# Mutating a minibinder against a Bacteroidales HTH LytTR-type domain-containing protein

The binder covers a largely hydrophobic face of the target's C-terminal helix, a neighbouring strand and a rim of charged residues. The target is an HTH LytTR-type domain-containing protein from Bacteroidales, and the 92-residue minibinder meets it mainly through three strands and a helix.

Target sequence: MPRLCINSRDELIIIDLEKVAYLRAQGNYTEVMYIEGQSLLLTLGLSRLETMIRDSMPKDRPGIFARMGRSLIINQRYLTRISVLNQKLTLSDRGKNAYSLSVPKDLLKGYKKAIAQAFASSAK

Starting binder: RVYVPVKVSVSNPKSAFGKELLKRAEELVKSFPDLSPAEAYEKAEELRKEFSEKLKEINSKKSPDDSYVVFFAFRDEKGEFQVLTLSIDVDQ

Here is the predicted structure of the unmutated complex.
């Protein structure tokens, strides 16, 4: 189970990455939203966290977290819907928890295209 | 190890920079079936670093909202859908 360890001057924070729904930049800090609804605020930038997440994940699964522009990283295991028209994507545990996130249209178009093409390739 | 062939798209494919990035990403993806996931990731990261440097060298007066994200889509060896994203930094 991949864990992210954030060791700072005054505290140690351990994050179970498989339970994270998304990370979102919020001013000078990053909000980590757990799929079950709890959140955590970190004084690290999103790009630094992206690198730390990448380094903590198994090399054979580098695509679990996806950067959606400057302000958002999502956990793709929870992706259930993309709406280009509404400029939203939905992360859900397919139970009681769901999150609708705003994403720029051009990013969603590219993301949706990549997913659709991957499913078409797997038809072999 | 061989992956299912990777498909690629770019979030801003119409600019000269985006067109070249897409061309290079499409060339790279042709090699992915011959690579392990770790090797494919390393090659993708090399591309990201190269284009981040190129972006710094072009006229940087473009809007900071201009975003270049490359999407590599594949199925892993368990058959699960994966998308690797490479975010190209846009500096002011």
């Amino acid at each position: 189970m991949p864990r992210l360890c954030i060791n700072s001057r005054d505290e140690l924070i351990i994050i179970d990455l498989e339970k994270v729904a998304y990370l979102r930049a919020q001013g000078n800090y990053t909000e980590v939203m757990y799929i079950e609804g709890q959140s955590l605020l970190l004084t690290l930038g999103l790009s630094r966290l992206e690198t730390m997440i990448r380094d903590s994940m198994p090399k054979d699964r580098p695509g679990i977290f996806a950067r959606m522009g400057r302000s958002l990283i999502i956990n793709q295991r929870y992706l259930t819907r993309i709406s280009v028209l509404n400029q939203k994507l939905t992360l859900s545990d397919r139970g009681k928890n769901a999150y609708s996130l705003s994403v720029p249209k051009d990013l969603l178009k590219g993301y949706k295209k990549a997913i659709a093409q991957a499913f078409a390739s797997s038809a072999k | 190890r061989v992956y299912v062939p990777v498909k690629v798209s770019v979030s801003n494919p119409k600019s000269a920079f985006g067109k070249e990035l897409l061309k290079r990403a499409e060339e790279l993806v042709k090699s992915f079936p011959d690579l392990s996931p770790a090797e494919a990731y390393e090659k993708a990261e090399e591309l990201r670093k190269e284009f981040s440097e190129k972006l710094k060298e072009i006229n940087s007066k473009k809007s900071p909202d201009d975003s270049y994200v490359v999407f590599f889509a594949f199925r892993d060896e368990k058959g699960e859908f994966q998308v690797l994203t490479l975010s190209i930094d846009v500096d002011q």

All structures and binding outcomes here are computed, not measured. Each variant is made from and compared with the baseline, the best design so far, and its mutations are discarded unless stated otherwise. Residues belong to the binder unless marked as the target's.

1. Q: What follows from aspartate in place of Glu45 and Glu77, glutamine in place of Phe71 and valine in place of Leu84? A: The variant is predicted to be strongly deleterious. Phe71, on the second strand, lies against target Met68, Leu107, Gly110 and Tyr111. A polar amide probably suits that greasy patch poorly, though no reliable complex emerges to show it.

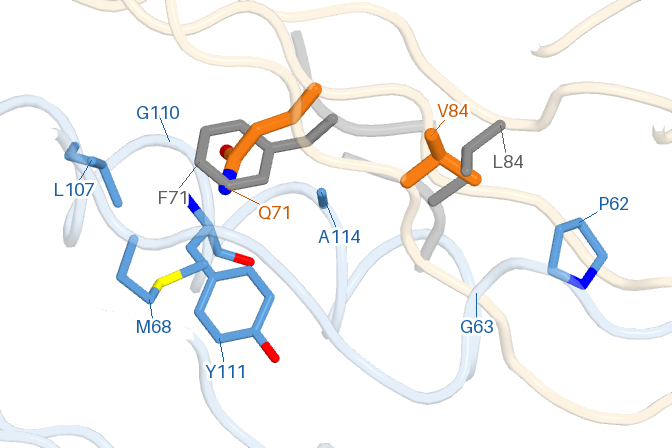
Glutamine in place of Phe71 and valine in place of Leu84 near target Pro62, Met68 and Tyr111, with old side chains gray, new ones orange and target residues blue. Only one of the repeated predictions is pictured each time, with dashes for its possible hydrogen bonds; a bond that most other predictions lack is treated as absent in the text.

2. Q: What about methionine in place of Phe81 and tyrosine in place of Thr85? A: The pair is expected to reduce affinity. On the third strand, Phe81 covers target Ile115, Ala118 and Phe119, while Thr85 hydrogen-bonds to the backbone of target Arg67. Tyrosine may be too bulky there, but the new arrangement is uncertain.

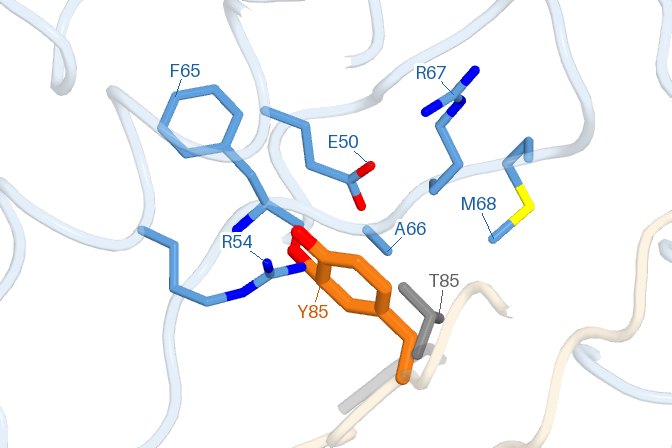
Tyrosine in place of Thr85, near target Ala66, Arg67 and Met68.

3. Q: How do histidine in place of Phe71 and alanine in place of Val83 fare? A: They are predicted to destabilize the complex. Both original residues touch target Tyr111, and Val83 also meets target Ile115. The variant cannot be placed reliably, but both mutations plausibly remove hydrophobic contact.

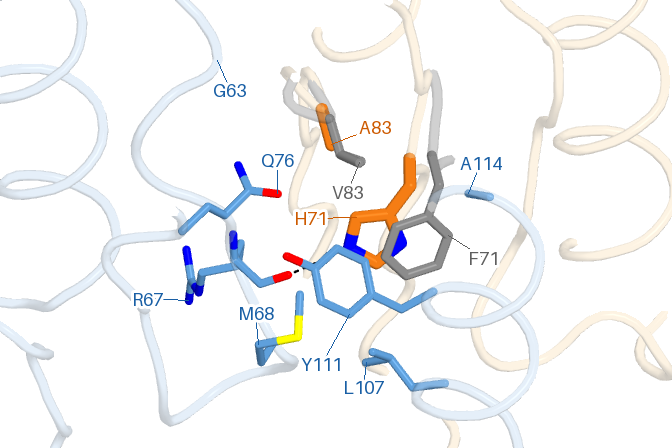
Histidine in place of Phe71 and alanine in place of Val83, near target Gln76 and Tyr111.

4. Q: What comes of asparagine in place of Ser11, lysine in place of Ala38, tyrosine in place of Phe74 and methionine in place of Thr85? A: Affinity is expected to fall sharply. Ala38 rests against target Lys59, so lysine could be repelled, and methionine could crowd target Ala66. Without a trustworthy pose, both remain guesses.

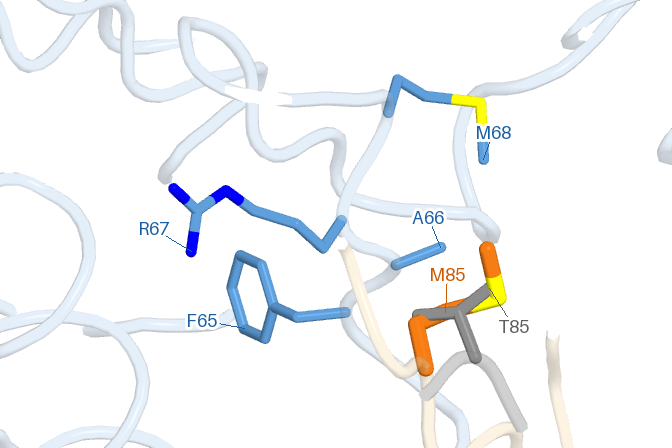
Methionine in place of Thr85, overlaid on the baseline pose near target Ala66 and Arg67.

5. Q: What about isoleucine in place of Val8 and Phe71, glutamine in place of Phe81 and methionine in place of Gln82? A: The set is predicted to destabilize the complex greatly. It removes two aromatic rings from the target's C-terminal helix, a likely cost, although the new contacts are unresolved.

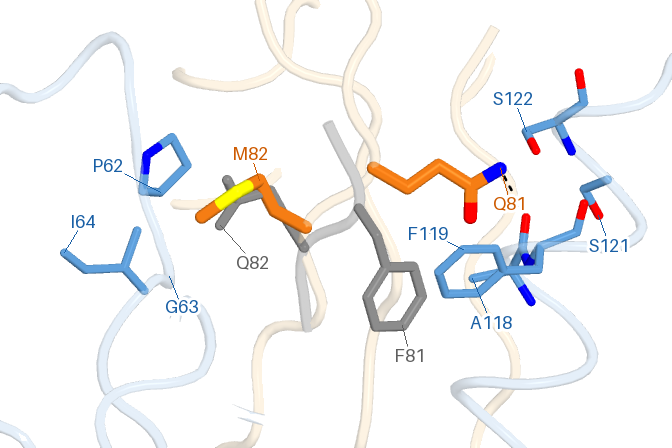
Glutamine in place of Phe81 and methionine in place of Gln82, near target Pro62 and Phe119.

6. Q: What happens with aspartate in place of Glu45, phenylalanine in place of Arg75, histidine in place of Val83 and arginine in place of Thr85? A: A strongly deleterious effect is predicted. No dependable pose results, but histidine may be too polar for target Tyr111 and Ile115, and arginine may repel target Arg67.

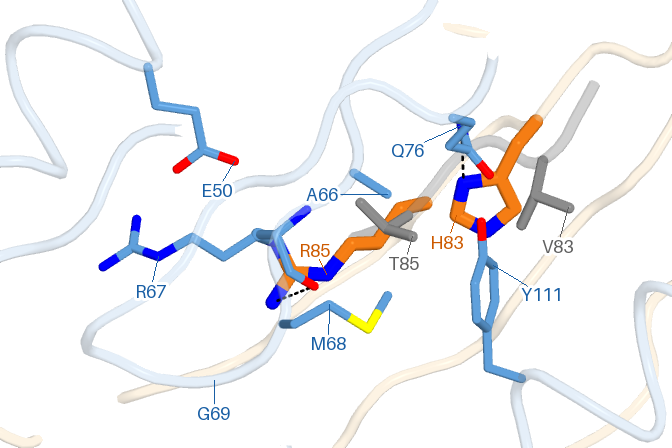
Arginine in place of Thr85 and histidine in place of Val83, near target Arg67 and Tyr111.

7. Q: How do asparagine in place of Lys7 and tryptophan in place of Ala73 fare? A: They are expected to reduce affinity greatly. Lys7 lies along target Gln117, and Ala73 faces target Ala114 and Ala118. That close fit probably cannot hold an indole, though the variant's placement is unclear.

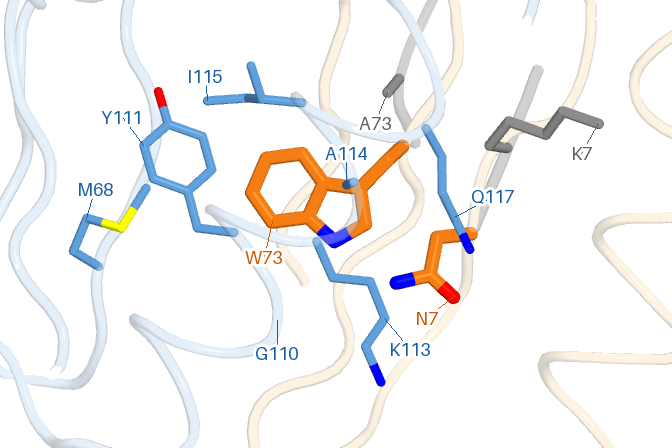
Tryptophan in place of Ala73 and asparagine in place of Lys7, near target Ala114 and Gln117.

8. Q: What about isoleucine in place of Val4, threonine in place of Ser9, valine in place of Ala38 and arginine in place of Val69? A: The combination is predicted to be deleterious. Val69 touches target Leu107, an unpromising neighbour for a charge, but with no settled pose arginine is only a suspect.

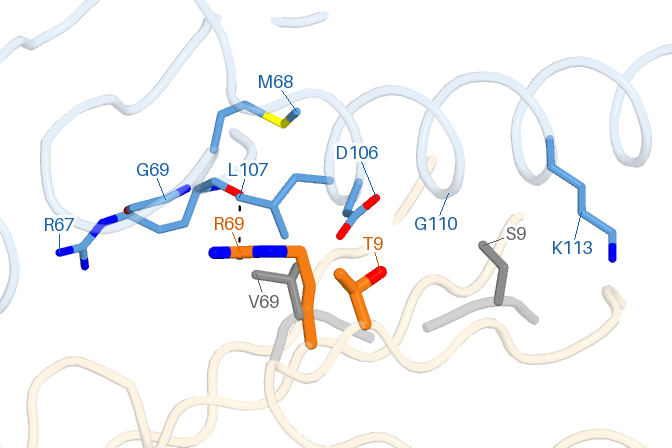
Arginine in place of Val69 and threonine in place of Ser9, near target Leu107 and Gly110.

9. Q: What follows from leucine in place of Tyr41, isoleucine in place of Phe71, phenylalanine in place of Thr85 and glutamate in place of Ser87? A: Severe destabilization is predicted. The new geometry is uncertain; losing the ring against target Tyr111 and adding one beside target Ala66 may both hurt.

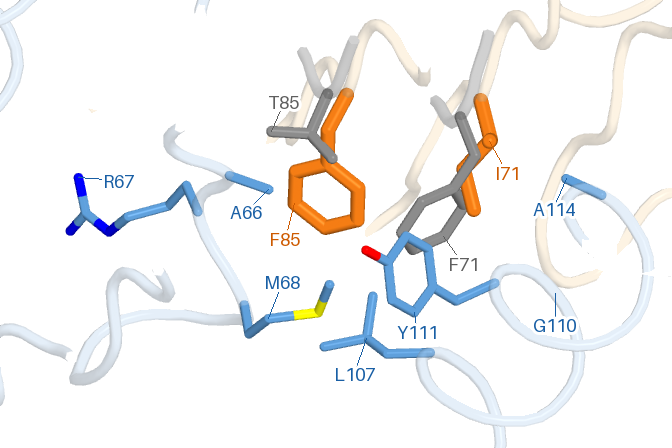
Isoleucine in place of Phe71 and phenylalanine in place of Thr85, near target Ala66 and Tyr111.

10. Q: What comes of glutamine in place of Tyr41 and proline in place of Phe81? A: The pair is predicted to be strongly beneficial and becomes the baseline. Gln41, on the second helix, gives up tyrosine's hydrogen bond to target Arg54, while Pro81 keeps target Ala118 and Phe119 but leaves Ile115. The binder shifts: Arg75 now hydrogen-bonds to the backbone of target Ala118 and Phe119, and Gln82 meets target Pro62. Smaller side chains may permit this reseating, though neither mutation can be credited alone.

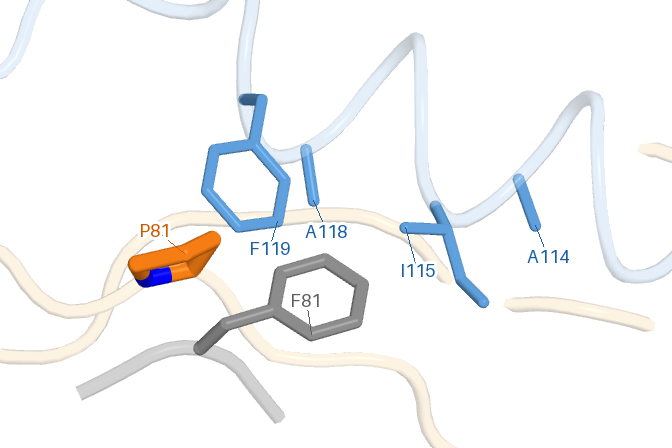
Proline in place of Phe81, near target Ile115, Ala118 and Phe119.

11. Q: What about glycine in place of Lys7, threonine in place of Ser9, phenylalanine in place of Ser67 and isoleucine in place of Val83? A: They are expected to enhance affinity, and all join the baseline. Where serine only grazes the helix, Thr9 hydrogen-bonds to the backbone of target Gly110 and contacts target Lys113 and Ala114. Phe67, in a loop, settles over target Arg67, Gly69 and Arg70. Ile83 keeps valine's contacts, while Gly7 largely releases target Gln117. The added packing plausibly explains the joint gain.

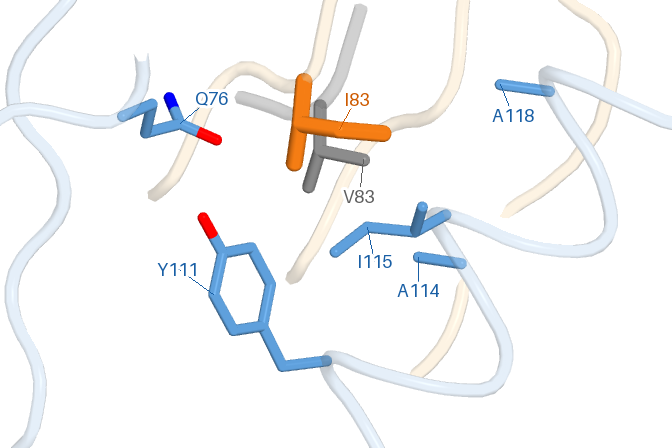
Isoleucine in place of Val83, near target Gln76, Tyr111 and Ile115.

12. Q: What happens with alanine in place of Pro37 and Val69, glycine in place of Ser60 and glutamate in place of Ser63? A: The variant is predicted to be neutral. Ala69 scarcely reaches target Leu107, and Glu63 loses a backbone hydrogen bond to target Arg70. Asp66 gains a salt bridge to that arginine, perhaps compensating.

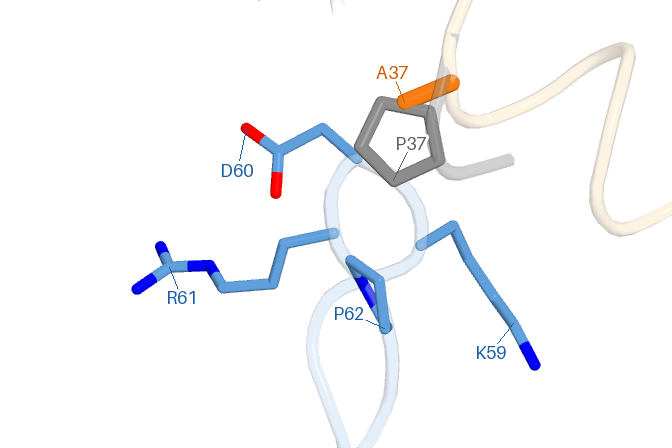
Alanine in place of Pro37, near target Lys59 and Asp60.

13. Q: How do isoleucine in place of Val6, tyrosine in place of Gly7, asparagine in place of Pro37 and tryptophan in place of Phe71 fare? A: They are predicted to destabilize the complex. Tyr7 gains contacts along the target helix, but Trp71 loses target Met68, and Thr9 loses its hydrogen bond. The larger rings may lift the first strand out of position.

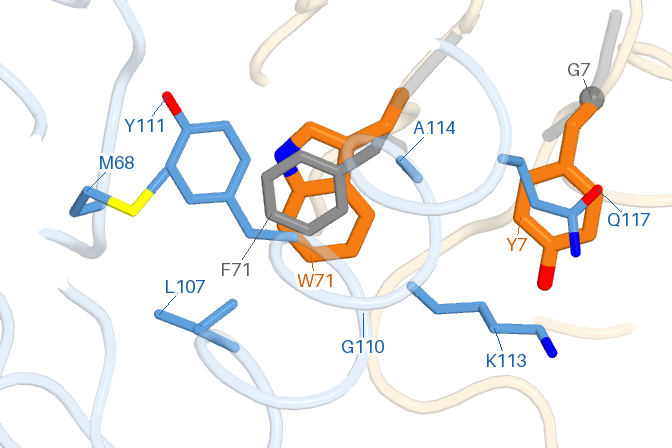
Tryptophan in place of Phe71 and tyrosine in place of Gly7, near target Met68 and Ala114.

14. Q: What about tryptophan in place of Asp66 and Phe67, asparagine in place of Pro81 and serine in place of Ile83? A: A large loss of affinity is expected. Polar side chains probably serve poorly against target Tyr111, Ile115 and Phe119, though no credible pose separates this from the loop mutations.

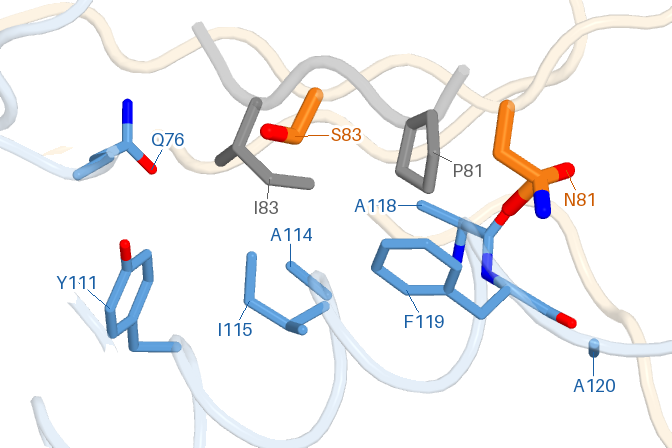
Serine in place of Ile83 and asparagine in place of Pro81, near target Ile115 and Phe119.

15. Q: What follows from threonine in place of Arg48, glutamate in place of Pro64, isoleucine in place of Val69 and serine in place of Gly79? A: The set is predicted to be strongly deleterious. Thr48 removes a positive charge near target Arg54, and Ile69 additionally reaches target Arg67 and Met68. Ala38 loses its backbone hydrogen bond with target Lys59, but the contacts do not clearly explain so large a drop.

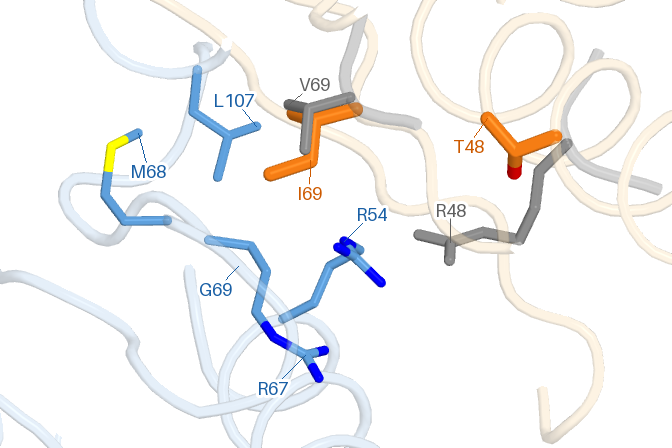
Isoleucine in place of Val69 and threonine in place of Arg48, near target Arg54 and Leu107.

16. Q: What comes of isoleucine in place of Val2 and alanine in place of Val69? A: Predicted affinity is essentially unchanged. Position 2 makes no lasting contact, and Ala69 again withdraws from target Leu107, suggesting that this contact is dispensable.

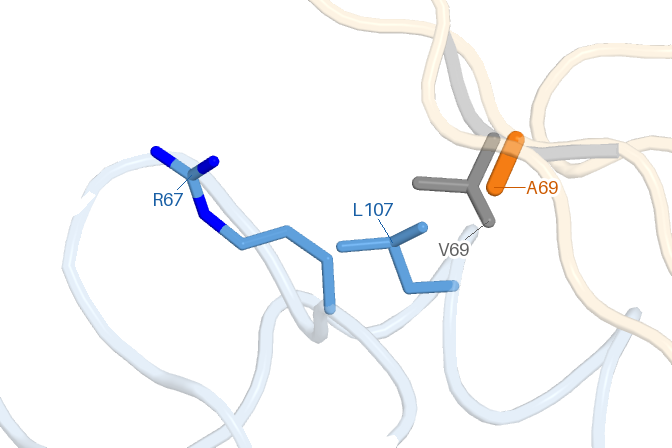
Alanine in place of Val69, near target Arg67 and Leu107.

17. Q: How do arginine in place of Pro37 and isoleucine in place of Thr85 fare? A: They are expected to reduce affinity greatly. Arg37 still touches target Asp60, and Ile85 extends from target Ala66 to Met68, Gln76 and Tyr111. These added contacts leave the loss unexplained, although crowding at position 85 is possible.

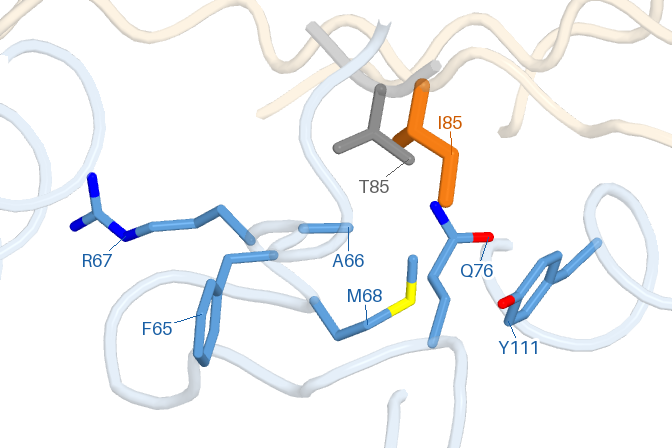
Isoleucine in place of Thr85, near target Ala66, Met68 and Gln76.

18. Q: What about methionine in place of Ala73 and leucine in place of Gln92? A: The pair is predicted to destabilize the complex severely. Gln92 is peripheral, whereas Met73 trades target Ala118 for Gln117, Val6 loses target Ala118 and Thr9 loses target Gly110. Methionine probably wedges the sheet away from the helix.

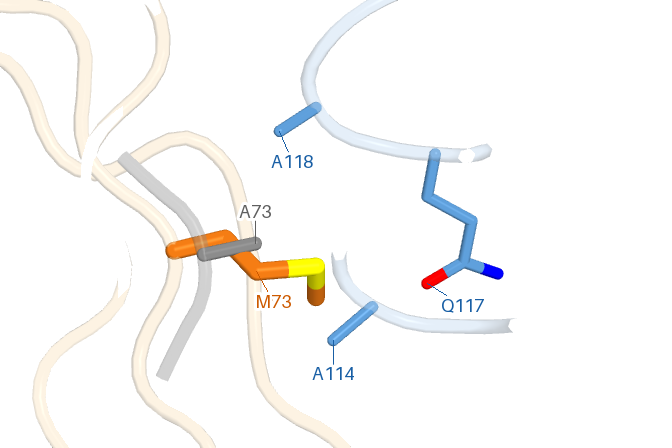
Methionine in place of Ala73, near target Ala114, Gln117 and Ala118.

The best design is variant 11, which carries Gly7, Thr9, Gln41, Phe67, Pro81 and Ile83 and is predicted to bind far better than the start.

Final binder: RVYVPVGVTVSNPKSAFGKELLKRAEELVKSFPDLSPAEAQEKAEELRKEFSEKLKEINSKKSPDDFYVVFFAFRDEKGEPQILTLSIDVDQ

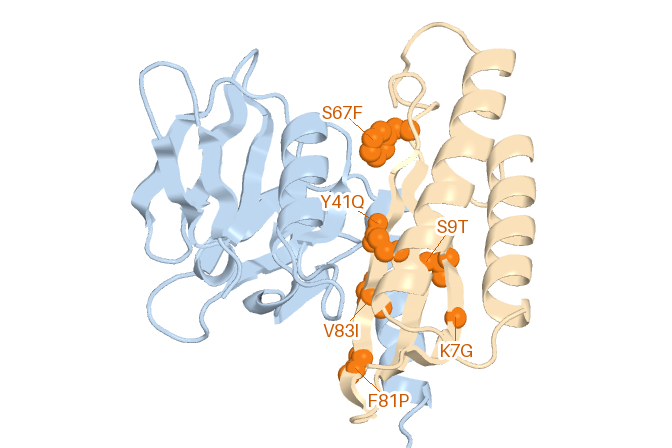
The final complex, with the target pale blue, the binder pale orange and side chains that differ from the start as orange spheres.

The predictions favor a sheet lying close against the target's C-terminal helix. At its centre they prefer phenylalanine at 71, against target Met68, Leu107 and Tyr111, a small alanine at 73, and isoleucine or valine at 83, against target Tyr111 and Ile115. Around these, Thr9 and Arg75 hydrogen-bond to the helix backbone, Pro81 meets target Phe119, Phe67 covers target Arg67 and Arg70, and Thr85 sits on target Ala66. Position 69 accepts valine or alanine.

The predictions disfavor bulk at 73 and 85, polar residues at 83, anything larger than valine at 69 and every replacement tried for Phe71. These preferences are inferred from grouped mutations, so Gln41 and Pro81 in particular are best kept together. Extra contacts alone do not promise higher predicted affinity, especially when existing hydrogen bonds to the target's backbone are lost.